Substitutions in a nanobody against a copper-binding protein from Pseudomonadota

Target sequence: MNRWIAALTLATSAVLAAAPAQAQSTDAEVMKIDKPQQKITLKHGEIKNLDMPPMTMVFRVQDAGMLDAVKVGDKVKFDADKVGGQYTVTKLAPAR

Starting nanobody, numbered sequentially along the chain: EVQLVESGGGVVQPGRSLRLSCAASGFTFSDYYMHWVRQAPGKGLEWIGNILDEGITNYNPSLKSLVTISRDDSTNTLYLQMNSLRAEDTAIYYCARSDDGSYSGGGLDFDSWGKGTLVTVSS

A model of the two together, with the target as the first chain:
């Protein structure tokens, strides 16, 4: 009875898939900034947590101050999620 | 009341071109982003592409060489140009509106849709 327990410990080495999906920074280029409406248009790579292919689209920003640190043409990394039914940038930083 | 009305559908021969129109009313057209979606018989919805303000477009990669999306904000009209039509392009074609220009593989969650226009490509 107890000897089959040792074989299970080798099977648990397949815990290689145990890394949970984390919120991921996505690469993008800033195409447009609309500070009065707190919006940013990003040409971005795939966003897996939103099941979204690479595209250019408009995001709201969670914090208006995020828009002060970037300009049109910048390469950025960002996180996004759906907040109140709208796609929203939750983190935004220059790519470097 | 938001209204989107597609037109220009009909029967066309393979290899021909067709331009569809979507007339918009009941909202400020230039503030919104517009999409084309199609549904072939017995199939699910297939996103064709969209157009944002200032002429920025995104296309389904499998259709990019076959279609062109444009808009005329002075006439509140969205256009879909289709070239080299094939029998598999037979579908109902819909225009749709969004406030962010997004598309996700999990669904086509647009806030307003037209009723569609049928395109039949008969060999």
């Amino acid at each position: 009875m107890n000897r089959w327990i040792a074989a299970l410990t080798l099977a648990t080495s397949a815990v290689l898939a145990a890394a949970p999906a984390q919120a991921q920074s996505t690469d993008a280029e800033v195409m447009k900034i609309d500070k009065p409406q707190q919006k940013i248009t990003l040409k971005h790579g795939e966003i897996k947590n939103l099941d979204m292919p690479p595209m250019t689209m408009v995001f709201r920003v969670q914090d208006a101050g995020m828009l002060d640190a970037v300009k049109v043409g910048d390469k950025v990394k960002f996180d996004a999620d759906k907040v109140g039914g709208q796609y929203t940038v939750t983190k935004l930083a220059p790519a470097r | 009341e938001v209204q989107l009305v597609e037109s220009g559908g009909g029967v066309v021969q393979p290899g021909r071109s067709l331009r569809l129109s979507c007339a918009a009313s009941g909202f400020t057209f230039s503030d919104y982003y517009m999409h084309w979606v199609r549904q072939a018989p017995g199939k699910g919805l297939e996103w064709i592409g969209n157009i944002l303000d200032e002429g920025i477009t995104n296309y389904n990669p499998s259709l990019k060489s076959l279609v062109t999306i444009s808009r005329d904000d002075s006439t509140n009209t969205l256009y879909l140009q289709m070239n080299s039509l094939r029998a598999e392009d037979t579908a109902i074609y819909y225009c749709a509106r969004s406030d962010d220009g997004s598309y996700s593989g999990g669904g086509l969650d647009f806030d307003s849709w037209g009723k569609g226009t049928l395109v039949t490509v008969s060999s």

All structures and binding outcomes here are predicted, not measured.

1. Problem: In the binder's CDR3, S102 rests against target M57 and Y87, and Y103 against target P53 and M55. Does S102I/Y103V bind worse than the starting design, our first incumbent? Solution: Yes, it is predicted to bind far worse. No reliable pose emerges. Isoleucine may crowd a small site, or valine may fail to cover the surface under the tyrosine ring.

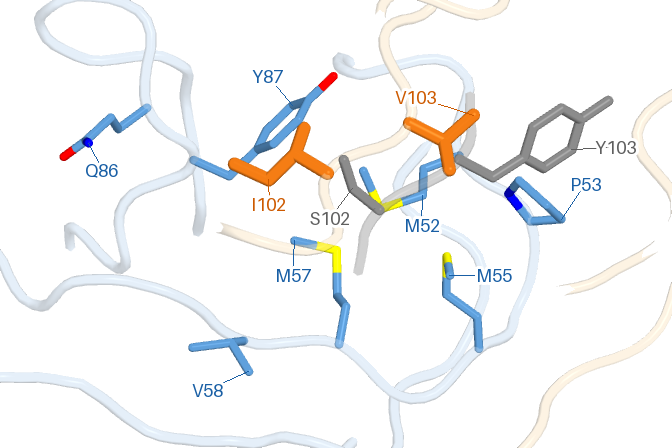
S102I/Y103V near target P53, M55, M57 and Y87, with old side chains gray, new ones orange and target residues blue. These views use one predicted model apiece and draw its polar contacts as dashes; the text goes by what most predictions agree on, which may be fewer bonds.

2. Problem: Binder N58 touches target M55 and T56 and hydrogen-bonds to the latter's backbone, while binder G105 shares a backbone hydrogen bond with target D51. Is N58Q/G105H a help, a hindrance or neither? Solution: A large predicted hindrance. The variant cannot be placed with confidence. Glutamine's extra carbon may push the amide past its partner, though the histidine could also be responsible.

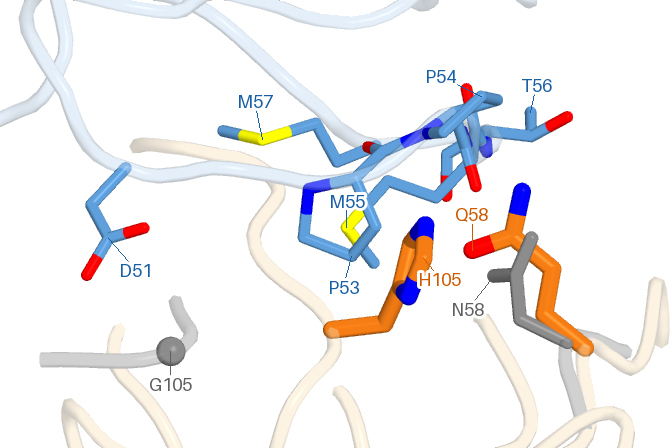
N58Q/G105H with target D51, M55 and T56.

3. Problem: Binder S104 only grazes target L50, D51 and Y87, and binder G105 has its backbone bond to target D51. Is binding increased, decreased or unchanged by S104K/G105K? Solution: Predicted binding is increased, and this variant becomes the incumbent. Binder K104 lies against target M52. Binder K105 keeps the backbone bond and adds a salt bridge to target E46 and packing against target P53. Long, positive side chains probably suit this loop's mix of acidic and nonpolar residues, though this comparison cannot divide the credit.

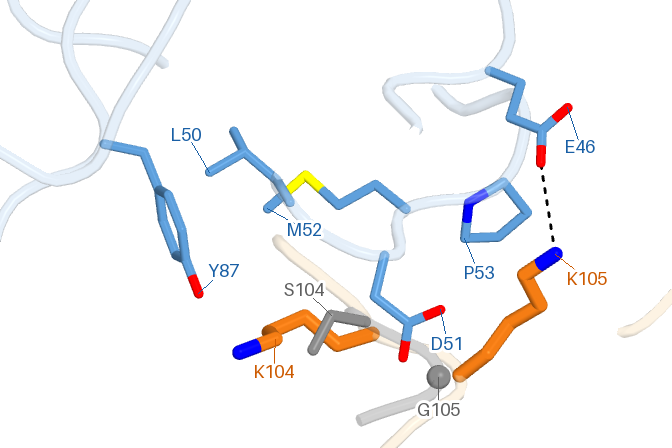
S104K/G105K with target E46, D51, M52 and P53.

4. Problem: In the binder's CDR2, L52 sits against target T56. Could L52V give a tighter hold? Solution: No, the modelled hold is much looser, with no dependable pose. Valine is still hydrophobic but is shorter and branches nearer the backbone, which suggests that leucine's reach and shape matter here.

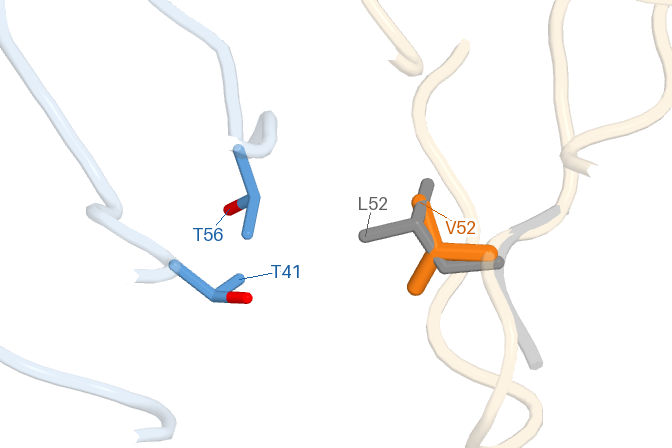
L52V beside target T41 and T56.

5. Problem: Binder N50 brushes target M55, and binder Y103 covers target P53 and M55. Is N50Q/Y103N a worse binder than the incumbent? Solution: Yes, far worse in the prediction, and its placement is uncertain. Aromatic rings pack well on proline and methionine, so losing the ring is a plausible cause, as in variant 1, although neither variant changes it alone.

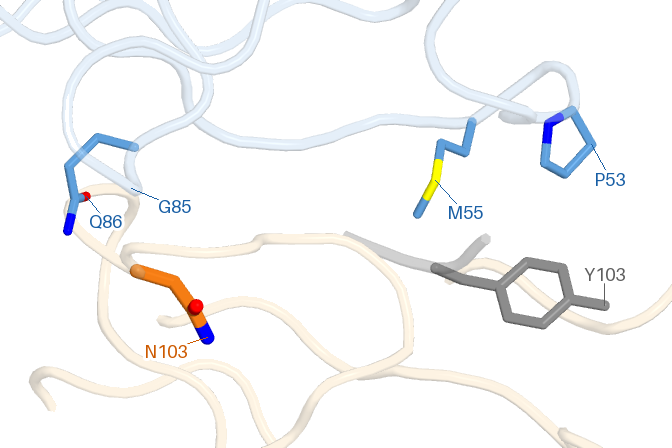
Y103N beside target P53 and M55.

6. Problem: In the binder's CDR1, Y33 leans on target V58. What is the verdict on Y33F: help, hindrance or neither? Solution: A predicted help, and F33 joins the two lysines in the incumbent. The ring still meets target V58, so its contacts do not explain the gain. Perhaps dropping the hydroxyl avoids the cost of partly burying a polar group.

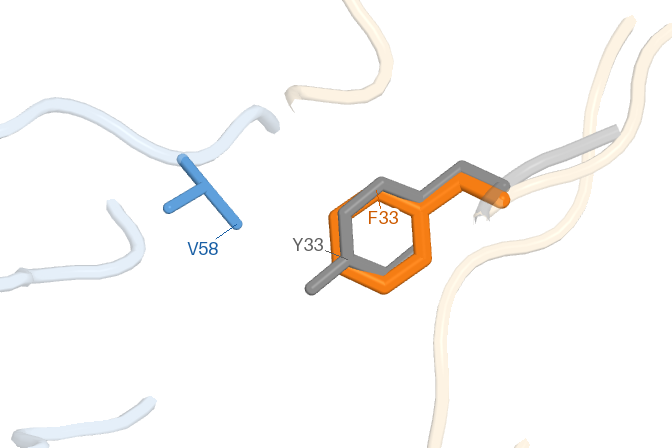
Y33F beside target V58.

7. Problem: In this incumbent, binder K104 only skims target L50, D51, M52, P53 and Y87. Classify binding after K104S as increased, decreased or unchanged. Solution: Computed binding is decreased, so lysine stays. Serine keeps those light contacts except with target P53, and binder K105 also loses its packing on that proline. K104 therefore seems to contribute in its own right, possibly by positioning its neighbor.

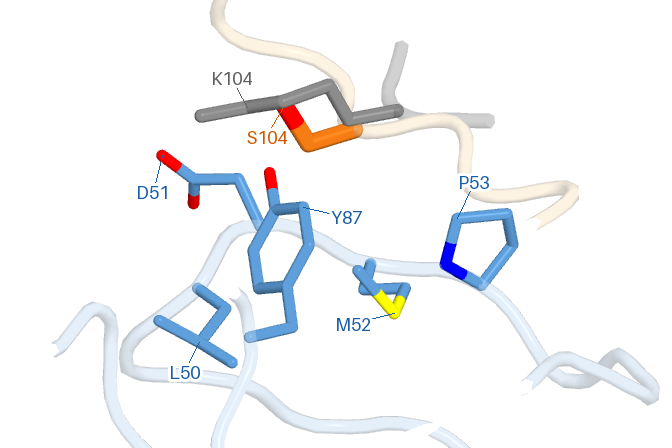
K104S with target L50, D51, M52, P53 and Y87.

8. Problem: Binder F33 contacts target V58, and binder S102 contacts target M57 and Y87. Could F33V/S102I tighten the hold? Solution: No, a far looser hold is expected. No convincing complex forms. Valine may be too short to replace the ring, while isoleucine may be too bulky for the serine's place.

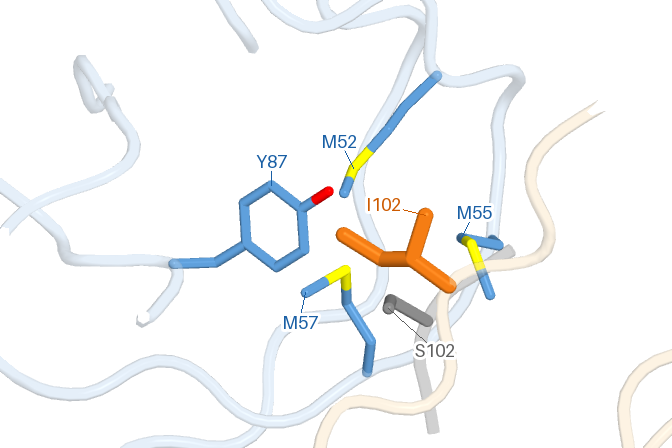
S102I among target M52, M55, M57 and Y87.

9. Problem: Binder I56 rests on target T56, whose backbone accepts a hydrogen bond from binder N58; that asparagine also touches target M55. Does I56T/N58M bind worse than the incumbent? Solution: Yes, predicted binding is much worse, without a trustworthy pose. Methionine cannot donate the amide's hydrogen bond and threonine offers less nonpolar surface, so either could undermine CDR2's grip.

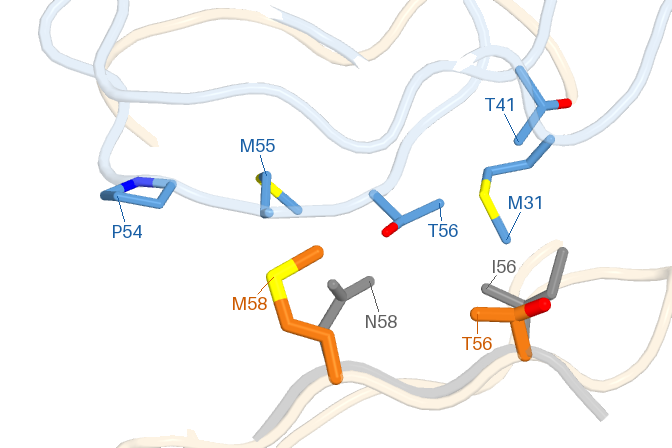
I56T/N58M near target M31, M55 and T56.

10. Problem: Binder D100 bonds backbone to backbone with target V58, and binder K104 lightly touches target L50 through P53 and Y87. Does D100E/K104S help, hinder or do neither? Solution: It greatly hinders predicted binding, and the pose is unresolved. K104S alone costs less, which suggests that glutamate adds harm. Its charge matches aspartate's, so the extra length is the likelier difficulty.

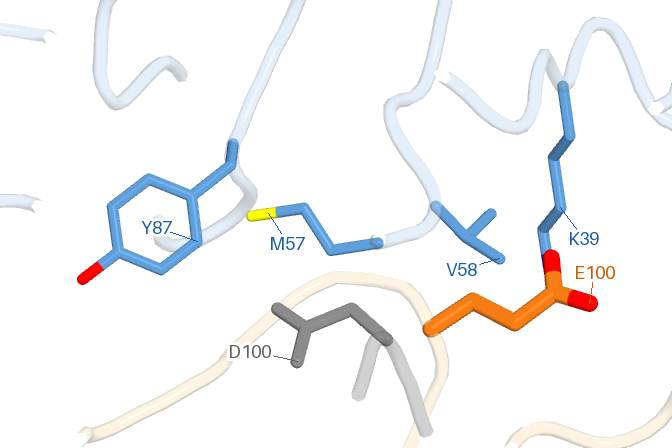
D100E with target K39, M57, V58 and Y87.

11. Problem: Binder F33 lies on target V58, while binder G101 makes faint contact with target M55, T56 and M57. Does F33M/G101H leave binding increased, decreased or unchanged? Solution: Sharply decreased in the prediction, with no settled pose. Flexible methionine may replace a flat ring poorly, and histidine may need room, or a backbone shape, that the glycine site does not offer.

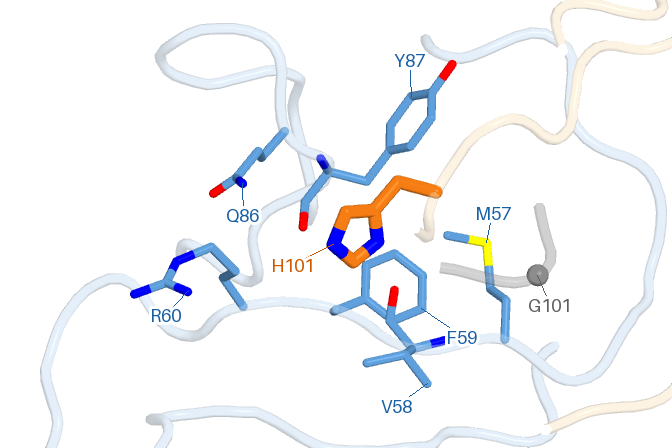
G101H near target M57, V58, Q86 and Y87.

12. Problem: Binder L52 presses on target T56, and binder D100 has its backbone bond to target V58. Could L52N/D100I strengthen the hold? Solution: No, the computed hold is far weaker, and the new contacts cannot be assigned. Asparagine, like valine earlier, lacks leucine's nonpolar reach. Branched isoleucine might also disturb the backbone pairing.

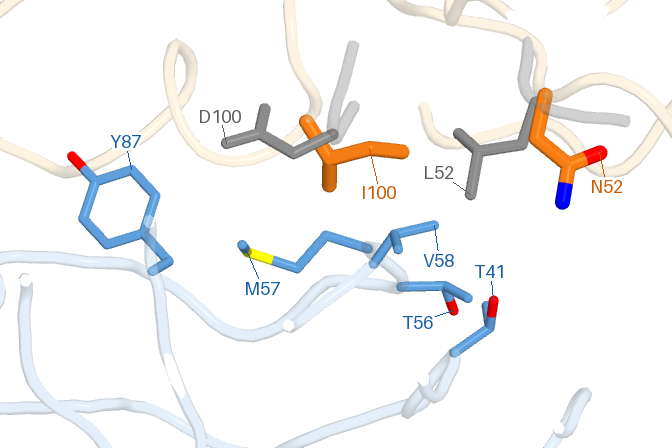
L52N/D100I with target T41, T56, M57 and V58.

13. Problem: Binder D53 forms a salt bridge with target K32, and binder I56 touches target T56. Is D53S/I56F a poorer binder than the incumbent? Solution: Yes, it is predicted to be far poorer. Binder S53 makes no lasting contact, and binder K105 loses its packing on target P53. Binder F56 does reach both M31 and T56 on the target, and binder E54 now lies against target K32. The added packing probably cannot repay the lost salt bridge, though the phenylalanine may itself do harm.

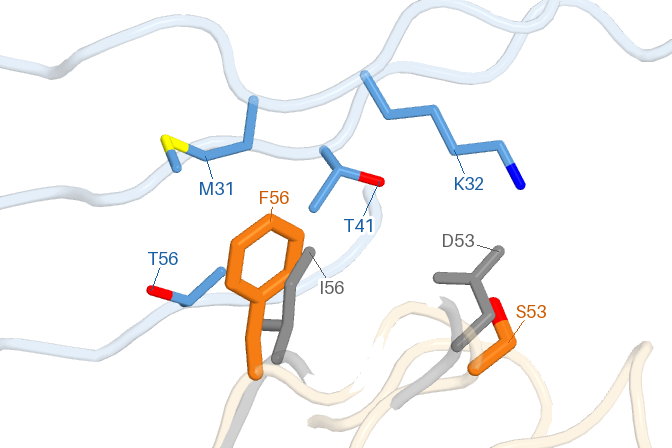
D53S/I56F with target M31, K32, T41 and T56.

14. Problem: Binder F33 meets target V58, and binder G101 grazes target M55 through M57. Would you call F33M/G101I a help, a hindrance or neither? Solution: A major hindrance to modelled binding, leaving no reliable pose. This echoes variant 11, but both carry F33M, so a need for glycine at binder position 101 remains only a possibility.

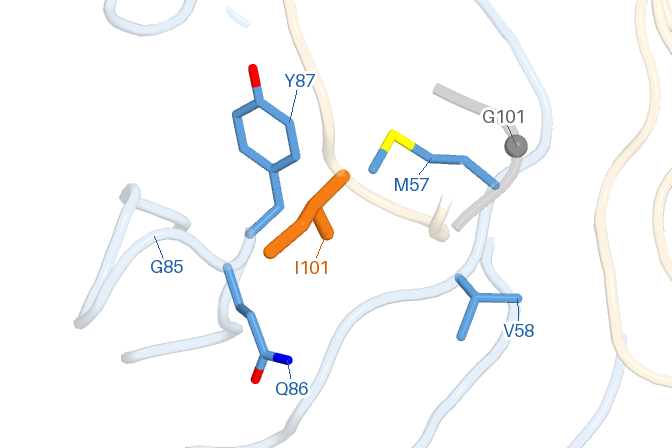
G101I near target M57, V58, Q86 and Y87.

15. Problem: Binder I56 sits on target T56, and binder S102 against target M57 and Y87. Classify binding after I56P/S102I as increased, decreased or unchanged. Solution: Predicted binding is greatly decreased, and the docking is uncertain. Proline restricts the backbone and could distort CDR2. Every variant with S102I fares badly, consistent with crowding, but each has a second substitution.

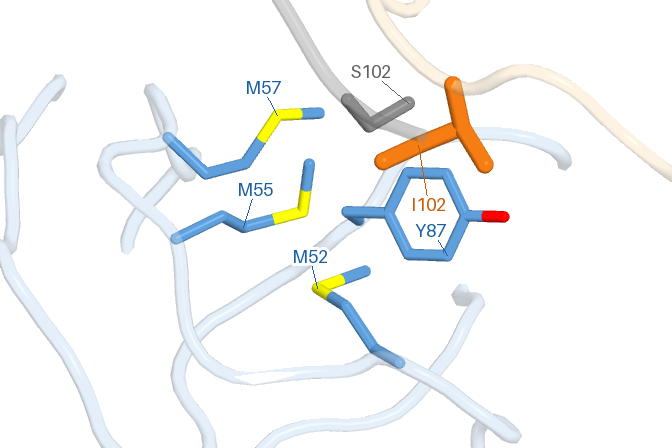
S102I with target M52, M55, M57 and Y87.

16. Problem: Binder I56 contacts target T56, while binder G106 just brushes target D51. Could I56T/G106Y hold the target more tightly? Solution: No, the expected hold is much looser, with no clear binding arrangement. Threonine may weaken the nonpolar contact, as proposed for variant 9, or tyrosine may disrupt a turn that relies on glycine's flexibility.

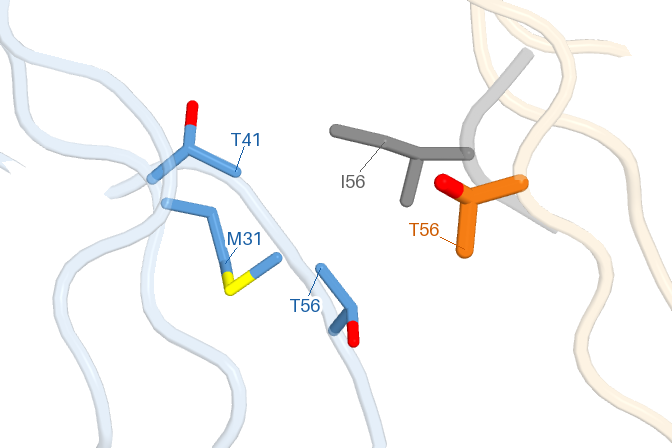
Binder I56T beside target M31, T41 and T56.

17. Problem: Binder N58 touches target M55 and T56 and bonds to the latter's backbone, while the backbone of binder D100 pairs with target V58. Does N58F/D100F bind worse than the incumbent? Solution: Yes, far worse by prediction, and no credible pose results. Phenylalanine cannot supply the asparagine's hydrogen bond, and either ring may obstruct a close approach to the target strand.

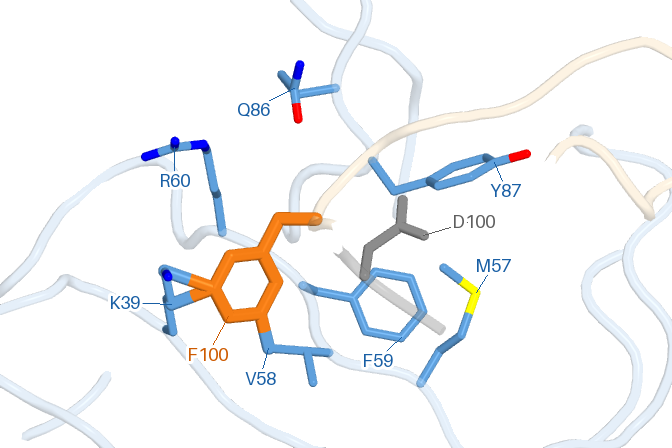
D100F near target K39, M57, V58 and R60.

18. Problem: In the incumbent, binder K105 rests on target P53, without the salt bridge seen in variant 3, and binder L108 has no consistent target contact. Is K105R/L108F a help, a hindrance or neither? Solution: A predicted help, and the variant becomes the incumbent. Binder R105 forms salt bridges with target E46 and D51, shares a backbone hydrogen bond with that aspartate, and lies against target D51 and P53. Arginine's broad guanidinium group plausibly engages both acids at once. Binder F108 makes no steady contact, but an indirect contribution cannot be excluded.

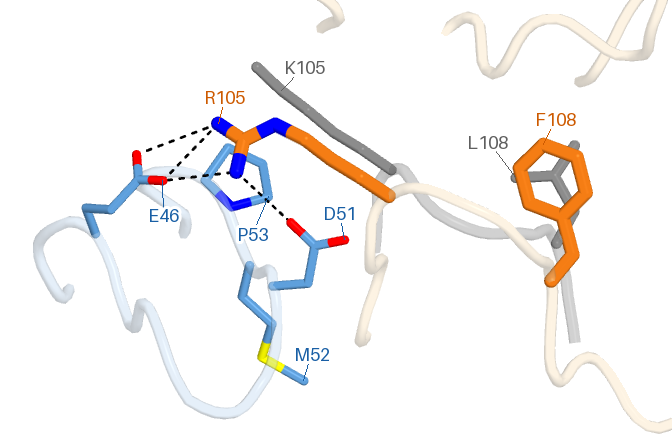
K105R/L108F with target E46, D51, M52 and P53.

The best design overall carries Y33F/S104K/G105R/L108F and is predicted to bind far better than the start, with a confidently modelled interface.

Final sequence: EVQLVESGGGVVQPGRSLRLSCAASGFTFSDYFMHWVRQAPGKGLEWIGNILDEGITNYNPSLKSLVTISRDDSTNTLYLQMNSLRAEDTAIYYCARSDDGSYKRGGFDFDSWGKGTLVTVSS

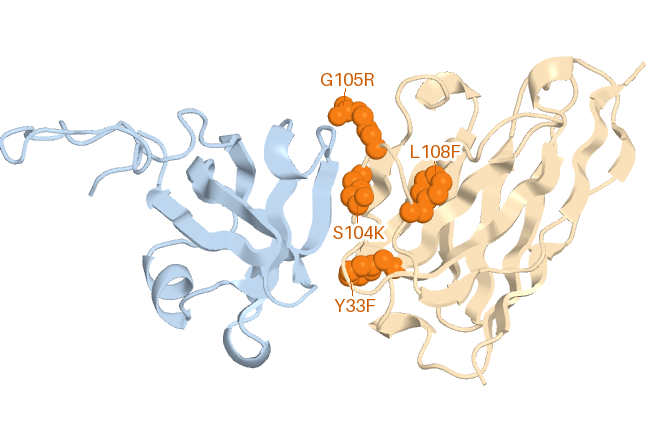
The whole final complex, with the target pale blue, the binder pale orange and side chains that differ from the start as orange spheres.

The predictions favor a binder that fits closely along the target strand from M55 to V58. Binder L52 and I56 supply aliphatic packing on target T56, binder N58 and D100 hydrogen-bond to the strand's backbone, and phenylalanine is preferred to tyrosine at binder position 33, over target V58. A small side chain at binder position 102 and an aromatic one at 103 appear to suit target M57 and Y87, and target P53 and M55, respectively.

Around that strand, the predictions favor complementary charge: binder K104 and R105 toward the loop bearing target E46 and D51, binder D53 opposite target K32, and binder D109, which is never varied, opposite target K82. They argue against shortening binder L52 or returning K104 to serine. On the less certain evidence of paired substitutions, they also disfavor removing the binder's rings at 33 and 103, replacing its D53, I56 or N58, and adding bulk at positions 100 to 102 or 106.